User: What surface does this antibody Fv cover on its target, a LysR family transcriptional regulator from Bacillota?
Target: MKAGYSLWIKSDDGTKVFGQGPYRLLVLVDKLGSLNKAASEMGMAYSKALNILKNAERELKIELLEREIGGVKGGGSKLTQEAKDLMEKYERFRNDAAEEIERIYEKYFA
Starting design: VH: EVQLQQSGPELVKPGASVKISCKASGYTFTDSYMNWMKQSPEKSLEWIGEIDAENGKTTDNQKFKAKATLTVDKSSSTAYMQLKSLTSEDSAVYYCARKGYDYWGQGTSVTVSS VL: DIVLTQSPASLAVSLGQRATISCRASESVSMVGLNLLQWYQQKPGQPPKVLIYAAKALESGVPARFSGSGSGTDFSLNIHPVEEDDIAMYFCQQTLKDPVTFGGGTKLEIK

Predicted structure:
Amino acid sequence: MKAGYSLWIKSDDGTKVFGQGPYRLLVLVDKLGSLNKAASEMGMAYSKALNILKNAERELKIELLEREIGGVKGGGSKLTQEAKDLMEKYERFRNDAAEEIERIYEKYFA
Amino acid sequence: EVQLQQSGPELVKPGASVKISCKASGYTFTDSYMNWMKQSPEKSLEWIGEIDAENGKTTDNQKFKAKATLTVDKSSSTAYMQLKSLTSEDSAVYYCARKGYDYWGQGTSVTVSS
Amino acid sequence: DIVLTQSPASLAVSLGQRATISCRASESVSMVGLNLLQWYQQKPGQPPKVLIYAAKALESGVPARFSGSGSGTDFSLNIHPVEEDDIAMYFCQQTLKDPVTFGGGTKLEIK
């Protein structure tokens, strides 16, 4: 048995800004080179995927995709360095949180 | 339609260098990355590295770092790979493929013979 | 480096039957529920052609008789029904960690 949970970064008003969903989307953009393919793999419309990233950009005050955001059919999408830095930081945050949550879980339920 | 057209076959002597080209068309070259692969007759494909078509920054397989140099010419939408100090172990077919690996060049055969 | 081991190395299948090709990774190629494992077909004298990306997603224009399954370290490519046009080499590829690596290949023949 182990702990289950969801992890998000939220604004002060409680709006979800960044979490595993947006993180998975960025991983797919980085590896597939296409926001269209990334959105399709996550089972969402391109416009929804773009809005998710635009919301995160607005709230975090960074750019996540380099220029040509609307990537044409056959074209590509590239992450900014800020996006890659965010992904690394989020991965560390998630990993550290998982270790602490598991320790707390074992304290109460093991 | 997306196409990647590679330069023709090369027959070279040991110790020489060769520069393979990969001309892209049908998409915005600078919006993507170009990857290079080696396929020896009895070996699987090996990834050599990747180059950002906009800024020329590379991510290299450490195995090929001393062997291969990747460059781009944005004005001609062409990626290049230079192989140096060639030996018989470098005889292979070399491919370019854009990020996502959905389009590949036709391959360039390099034969190193003494 | 993540080593990808394919089995079998060679496979002969009757027309209309099922072909199953296995790819095993030396370490997980999964990240946050994503499996960064691709399948390719390569015919003699031609470059590889992507069939499946992200373990299970069918590339545009690829017939539905190709399918991918698996997660983590164990993956399979299925071809059903096998047709004459499927005679080729098949490779898996992982893109989770640099260097990108490929499996050794599986030759499919019609018996």

Advisor: Numbering each chain sequentially, the light chain covers the target's helical stretch from Tyr23 to Leu32 and reaches Lys37 and Glu41. The heavy chain meets target Asp30, Lys31 and Lys37, plus Lys78 on a strand. All structures and outcomes here are computed, so real binding may differ.

User: Does heavy-chain Y27F/D31S give stronger predicted binding than the starting design?

Advisor: No, predicted binding is about the same, so the start remains the incumbent. Phe27 loses tyrosine's faint touch on target Gly74, and Ser31, like aspartate, only grazes the target. Heavy-chain Tyr33 gains a hydrogen bond to target Lys84, and Lys99 a salt bridge to target Asp30, without evident benefit.

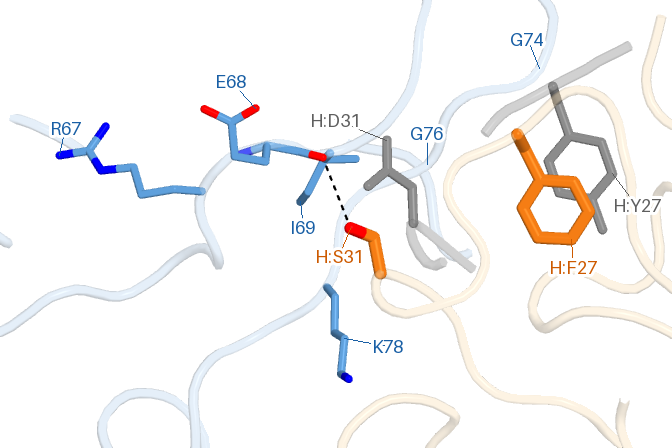
Heavy-chain Y27F/D31S near target Glu68, Gly74 and Lys78, with old side chains gray, new ones orange and target residues blue. The close-ups each come from a single predicted structure, whose polar contacts are dashed; the text follows the consensus of the predictions, so the two can differ.

User: How does binding shift, if at all, with heavy-chain T30A and light-chain G33R?

Advisor: It shifts sharply downward in the prediction, with no reliable pose. Previously, Thr30's backbone hydrogen-bonds to target Lys78 and Gly33 brushes target Arg24. An arginine there might be repelled, but either swap could be responsible.

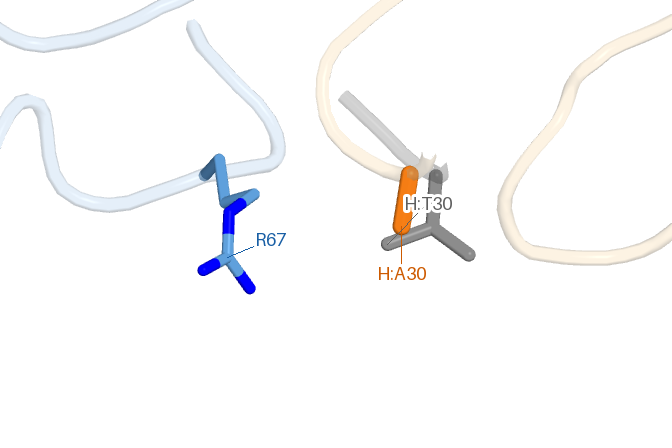
Heavy-chain T30A near target Arg67.

User: Is heavy-chain D31S/K99R predicted to bind more weakly or more strongly than the incumbent?

Advisor: More strongly, by the prediction, and this mutant becomes the incumbent. Arg99 keeps lysine's hydrogen bond to the backbone of target Asp30 and trades packing on target Lys31 for a salt bridge with Asp30. Arginine suits both kinds of bonding, though the previous D31S mutant forms that bridge without improving. Ser31 stays marginal, heavy-chain Tyr33 bonds to target Lys84, and light-chain Leu96 loses its backbone bond to target Lys31.

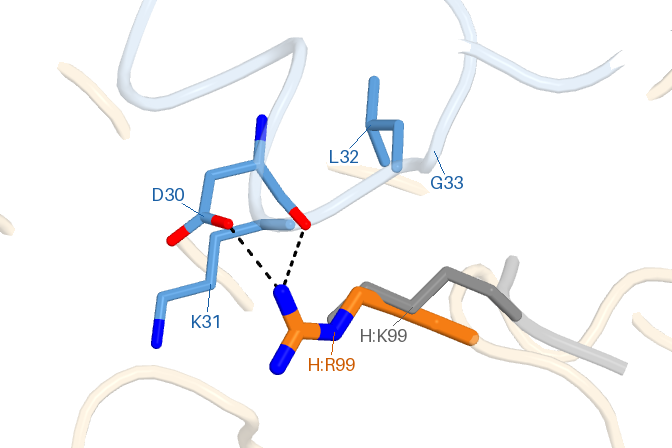
Heavy-chain K99R beside target Asp30 and Lys31.

User: Describe how heavy-chain G26S/E54L binds by comparison.

Advisor: It is predicted to bind much as the incumbent does, so it is set aside. Position 26 has no lasting contact either way, and Leu54 only skims target Lys78, as glutamate does. Light-chain Leu96 regains its backbone bond.

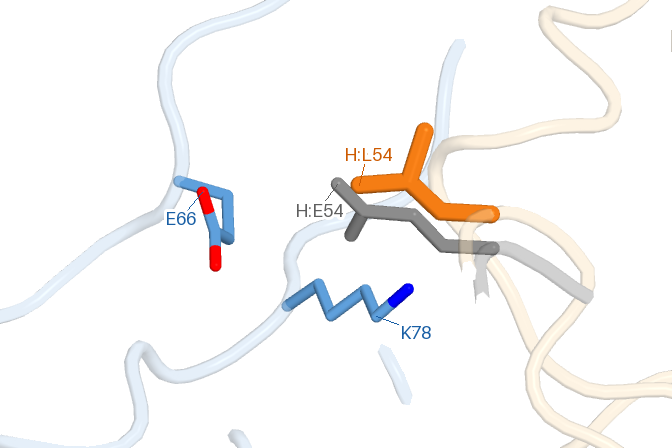
Heavy-chain E54L near target Glu66 and Lys78.

User: What do heavy-chain Y27W and light-chain L36E do to the bound state?

Advisor: The modelled complex is severely destabilised, leaving no dependable pose. In the incumbent, Tyr27 makes no regular contact, while Leu36 packs against target Lys31. Glutamate might seem a natural partner for lysine, but this spot may need a nonpolar group against the lysine's carbon chain. The bulky tryptophan could also contribute.

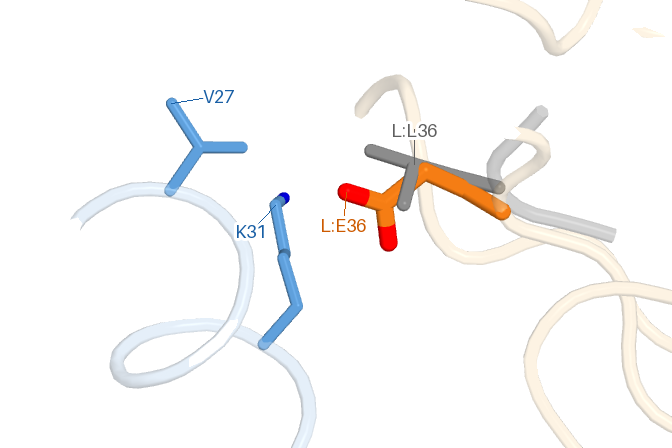
Light-chain L36E beside target Val27 and Lys31.

User: Identify the impact of light-chain M31K/T95I on predicted binding strength.

Advisor: Predicted strength increases, giving a new incumbent. The binder's Lys31 packs on target Val27 as methionine does, and adds a salt bridge to target Glu91. Ile95 keeps threonine's backbone bond to the target's Lys31 and now packs against it too, while light-chain Leu96 recovers its backbone bond. Either swap could be helping.

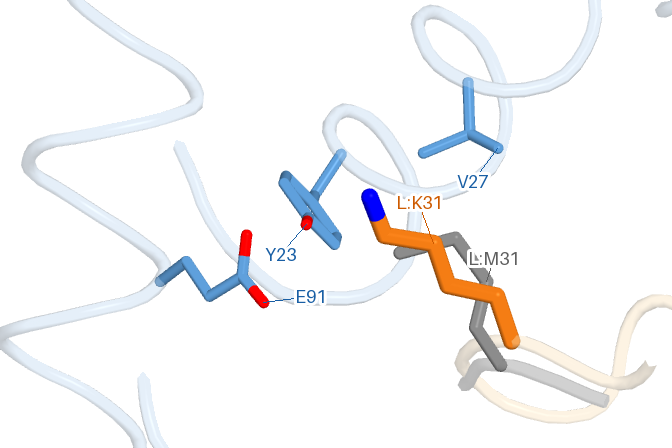
Light-chain M31K near target Tyr23, Val27 and Glu91.

User: Is light-chain L34M/L36E expected to strengthen binding?

Advisor: No, predicted binding weakens drastically, and the pose becomes uncertain. The incumbent's Leu34 rests on target Arg24, Val27 and Leu28, and its Leu36 on target Lys31. Both mutants carrying L36E fare this way, which casts suspicion on that charge, though it never appears alone.

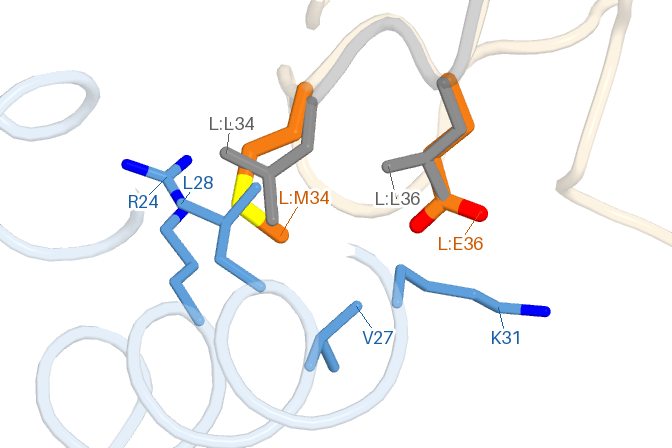
Light-chain L34M/L36E against target Arg24, Val27, Leu28 and Lys31.

User: Which way does heavy-chain R98N/G100P move binding?

Advisor: Downward, by the prediction, so the incumbent stays. Arg98 hydrogen-bonds to the backbone of target Gly74, a contact the shorter asparagine loses. Pro100 packs on target Leu32, which glycine merely brushes, but may also constrain the loop.

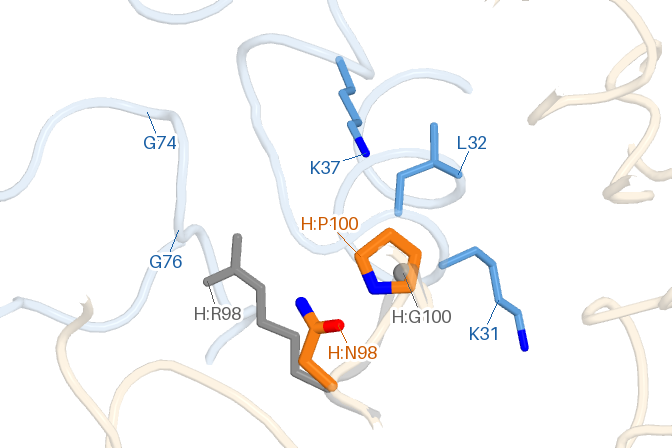
Heavy-chain R98N/G100P near target Leu32 and Gly74.

User: Would heavy-chain S31F with light-chain L96I be expected to bind more weakly or more strongly?

Advisor: Probably neither, as predicted binding is roughly equal, and the incumbent holds. Phe31 lies against target Glu66, Arg67 and Glu68, where serine makes only glancing contact, yet the pair brings no clear gain. Ile96 retains leucine's bond to target Lys31, which uses the backbone.

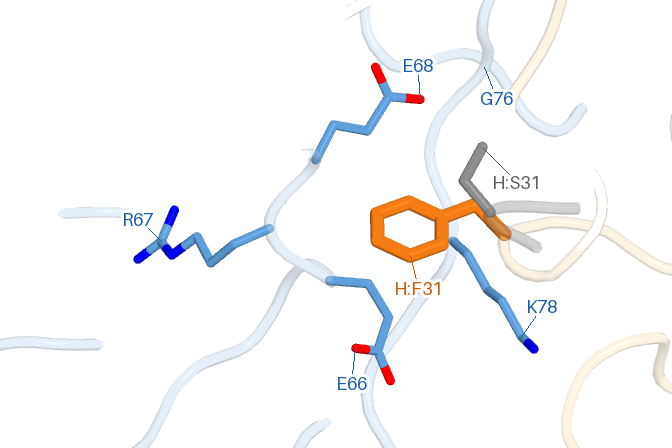
Heavy-chain S31F beside target Glu66, Arg67 and Glu68.

User: How does heavy-chain E54P/R98K/G100N compare with the incumbent?

Advisor: It is expected to bind far more weakly. Lys98 loses the bond to target Gly74 despite keeping the charge, so arginine's reach and shape may matter. Asn100 adds packing on target Leu32, and Pro54 still only skims target Lys78, but heavy-chain Thr30 loses its backbone bond to that lysine.

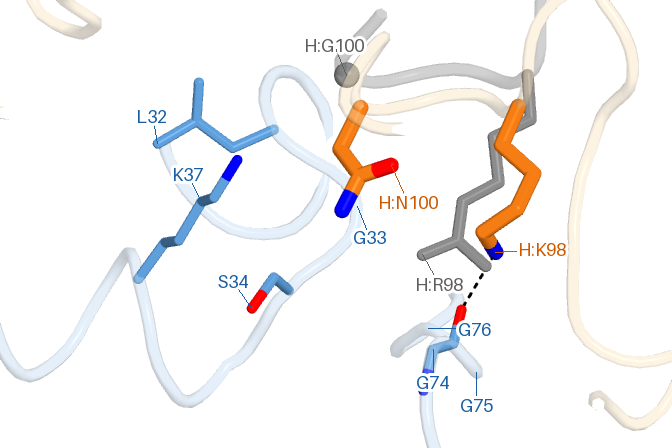
Heavy-chain R98K/G100N near target Leu32 and Gly74.

User: How would you characterise the effect of heavy-chain Y33R/D52G/E54Q on the bound state?

Advisor: It is destabilised in the model. Gly52 gives up the salt bridge to target Lys78, heavy-chain Thr30 loses its bond there, and Gln54 drifts toward target Glu66. Arg33 still packs on Lys78 but exchanges tyrosine's bond to target Lys84 for bonds to target Asp30. Heavy-chain Arg99 loses Asp30 and bonds to the backbone of target Lys31, close to its like charge. The two arginines seem to compete for one partner.

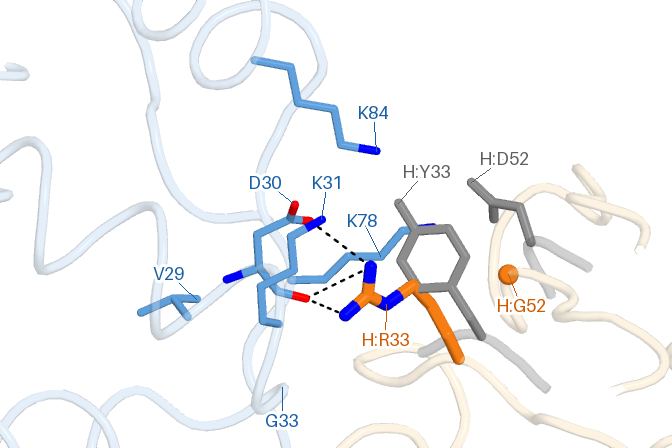
Heavy-chain Y33R/D52G near target Asp30, Lys78 and Lys84.

User: What happens to computed binding strength with heavy-chain S31Y/A53P and light-chain A57Q?

Advisor: It is predicted to increase, and this mutant takes over as incumbent. Tyr31 spreads across target Glu66, Arg67, Glu68 and Gly76, and heavy-chain Thr28 gains a backbone bond to Glu68. Gln57 packs on and hydrogen-bonds to target Glu41, which alanine hardly reaches. Position 53 stays out of contact, and light-chain Ile95 loses its backbone bond. Since Phe31 packs similarly without a gain, the ring alone may not explain this.

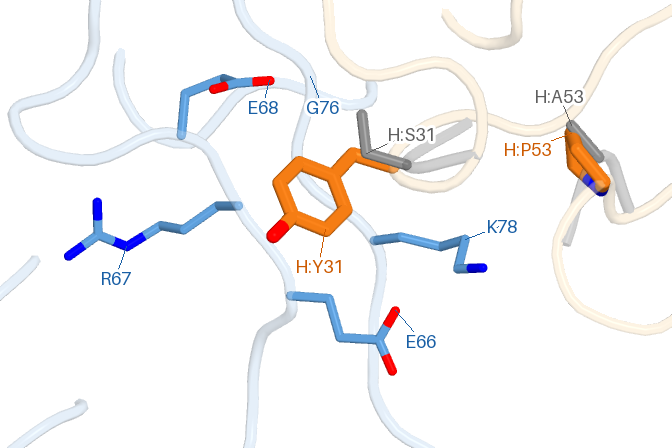
Heavy-chain S31Y/A53P near target Glu66, Arg67, Glu68 and Gly76.

User: Do heavy-chain G100Y and light-chain A54Y bring stronger predicted binding?

Advisor: No, computed binding drops steeply, and no trustworthy pose emerges. The incumbent's Gly100 sits just off target Lys31 and Leu32, and its Ala54 packs on target Glu41. One or both rings may be too large for the space.

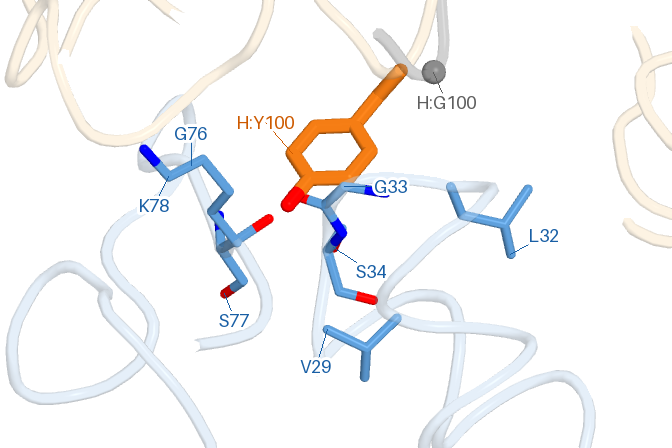
Heavy-chain G100Y laid onto the earlier design's pose, near target Leu32, Gly33 and Ser77.

User: Can you tell me how binding shifts with heavy-chain S32K and light-chain L34M/Y53R?

Advisor: The predicted shift is far downward, again without a credible pose. Beforehand, Ser32 grazes target Gly76 and Lys78, Leu34 packs on the target helix, and Tyr53 on target Leu32 and Lys37. Both new positive charges would sit near target lysines, so repulsion is plausible, though L34M also recurs from another poor mutant.

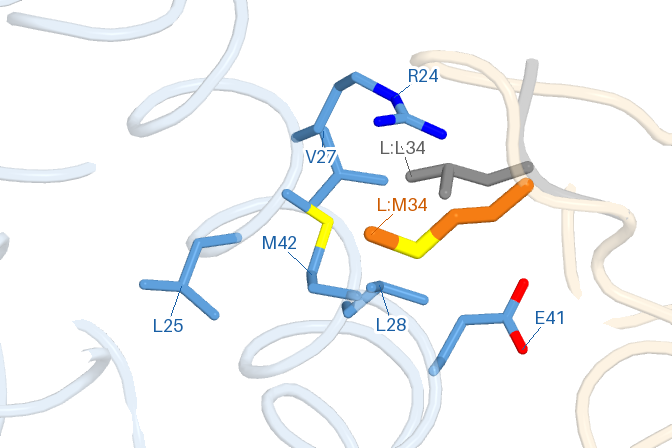
Light-chain L34M laid onto the earlier design's pose, beside target Arg24, Val27 and Leu28.

User: Is heavy-chain R99Y with light-chain K31V/Q57S predicted to be weaker or stronger?

Advisor: Much weaker, according to the prediction. Tyr99 bonds to the target backbone at Val29, Asp30 and Ser77, but cannot form arginine's salt bridge. Val31 almost loses target Val27, and Ser57 keeps the bond to target Glu41 without the packing. Heavy-chain Thr28 and Tyr31 also lose contacts around target Glu68.

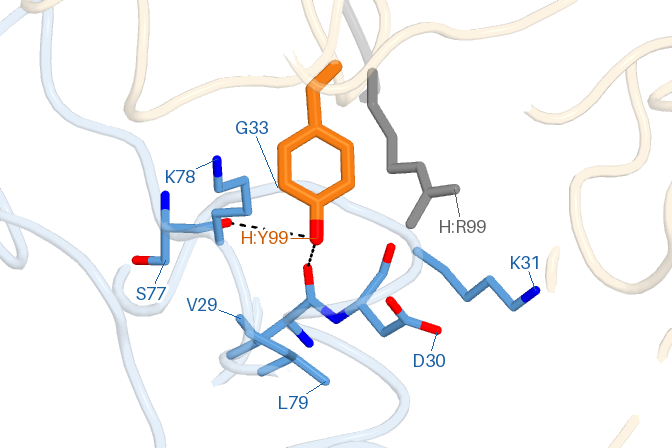
Heavy-chain R99Y among target Val29, Asp30, Ser77 and Lys78.

User: Describe the binding of heavy-chain Y31D/R99Y with light-chain L96Q.

Advisor: It is modelled as far weaker than the incumbent's. Tyr99 again bonds to the target backbone while forfeiting the Asp30 salt bridge. Asp31 replaces broad packing with a negative charge beside target Glu68, and heavy-chain Thr28 loses its bonds there. Gln96 preserves the backbone bond to target Lys31, making the heavy-chain swaps likelier causes.

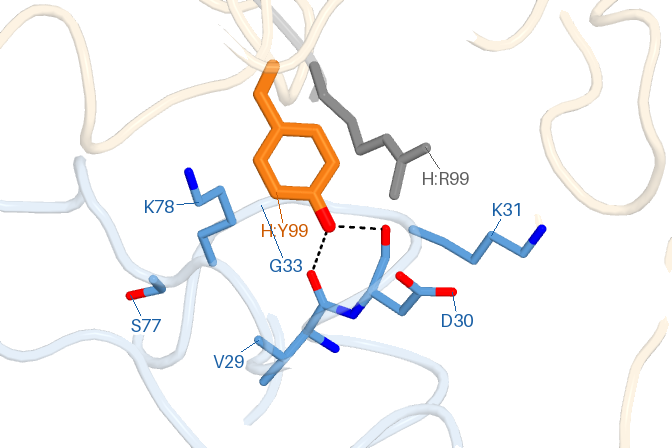
Heavy-chain R99Y near target Val29, Asp30, Gly33 and Lys78.

User: How do heavy-chain T30N/S32G and light-chain A54I affect the bound state?

Advisor: Its predicted stability is essentially unaltered, and the incumbent stays. Asn30 keeps the backbone bond to target Lys78, and Gly32 loses only faint contacts. Ile54 extends alanine's packing from target Glu41 to Leu28 and Leu32, so moderate bulk appears to fit.

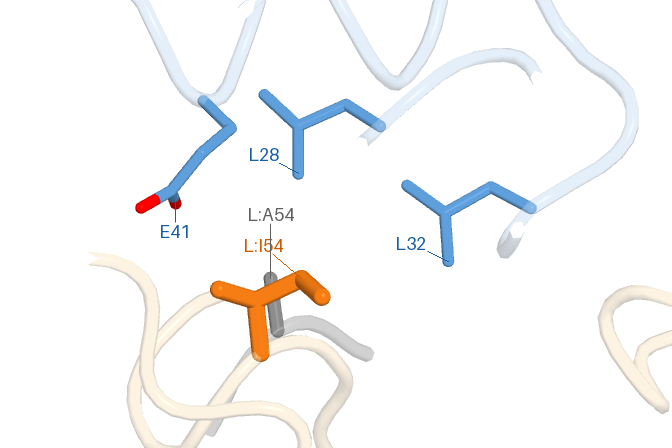
Light-chain A54I against target Leu28, Leu32 and Glu41.

User: Identify the impact of heavy-chain T28S/Y31I.

Advisor: Predicted binding strength is about unchanged, so it is not kept. Ser28 loses threonine's hydrogen bonds to target Glu68, while Ile31 packs on target Glu66, Glu68 and Gly76 but misses Arg67. Those bonds and the aromatic ring seem dispensable.

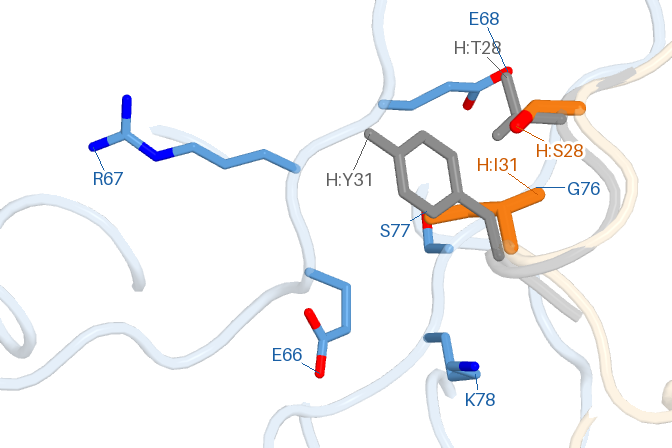
Heavy-chain T28S/Y31I near target Glu66, Glu68 and Gly76.

User: Which design comes out best, and what does this target want?

Advisor: The best carries heavy-chain D31Y/A53P/K99R and light-chain M31K/A57Q/T95I. It is predicted to bind far better than the start, with a confidently modelled interface.
Final design: VH: EVQLQQSGPELVKPGASVKISCKASGYTFTYSYMNWMKQSPEKSLEWIGEIDPENGKTTDNQKFKAKATLTVDKSSSTAYMQLKSLTSEDSAVYYCARRGYDYWGQGTSVTVSS VL: DIVLTQSPASLAVSLGQRATISCRASESVSKVGLNLLQWYQQKPGQPPKVLIYAAKQLESGVPARFSGSGSGTDFSLNIHPVEEDDIAMYFCQQILKDPVTFGGGTKLEIK

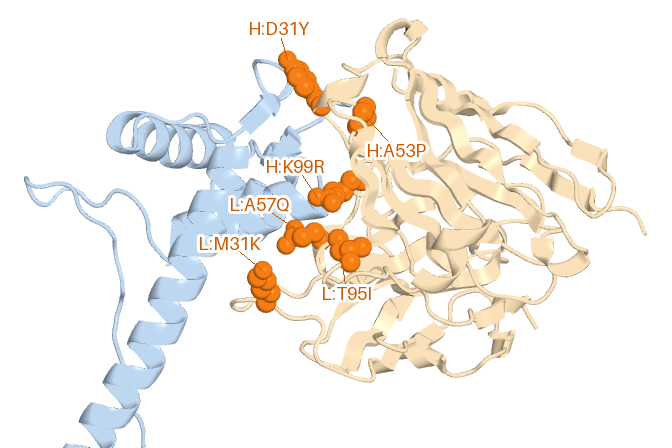
The final complex, with the target pale blue, the binder pale orange and side chains differing from the start as orange spheres.

On the light chain, the predictions favor nonpolar packing against the target helix from Val32, Leu34, Leu36 and Ile95, with Tyr53 on target Leu32 and Lys37. Light-chain Lys31 covers target Val27, although its Glu91 salt bridge does not persist. Gln57 supplies a hydrogen bond to target Glu41, and Glu59 pairs with target Lys37.

On the heavy chain, they favor Arg99 at target Asp30, Arg98 at the Gly74 backbone, Asp102 at target Lys37, and Tyr33 and Asp52 at target Lys78. Position 31 accepts a sizeable uncharged side chain, and glycine is the safest choice at 100. Heavy-chain 30 and light-chain 96 bond through their backbones and tolerate some variation.

Because the swaps come in groups, the warnings are inferences. The predictions argue against glutamate at light-chain 36, methionine at light-chain 34, new positive charges beside the target's lysines and arginines, and tyrosine at heavy-chain 99 or 100 or light-chain 54.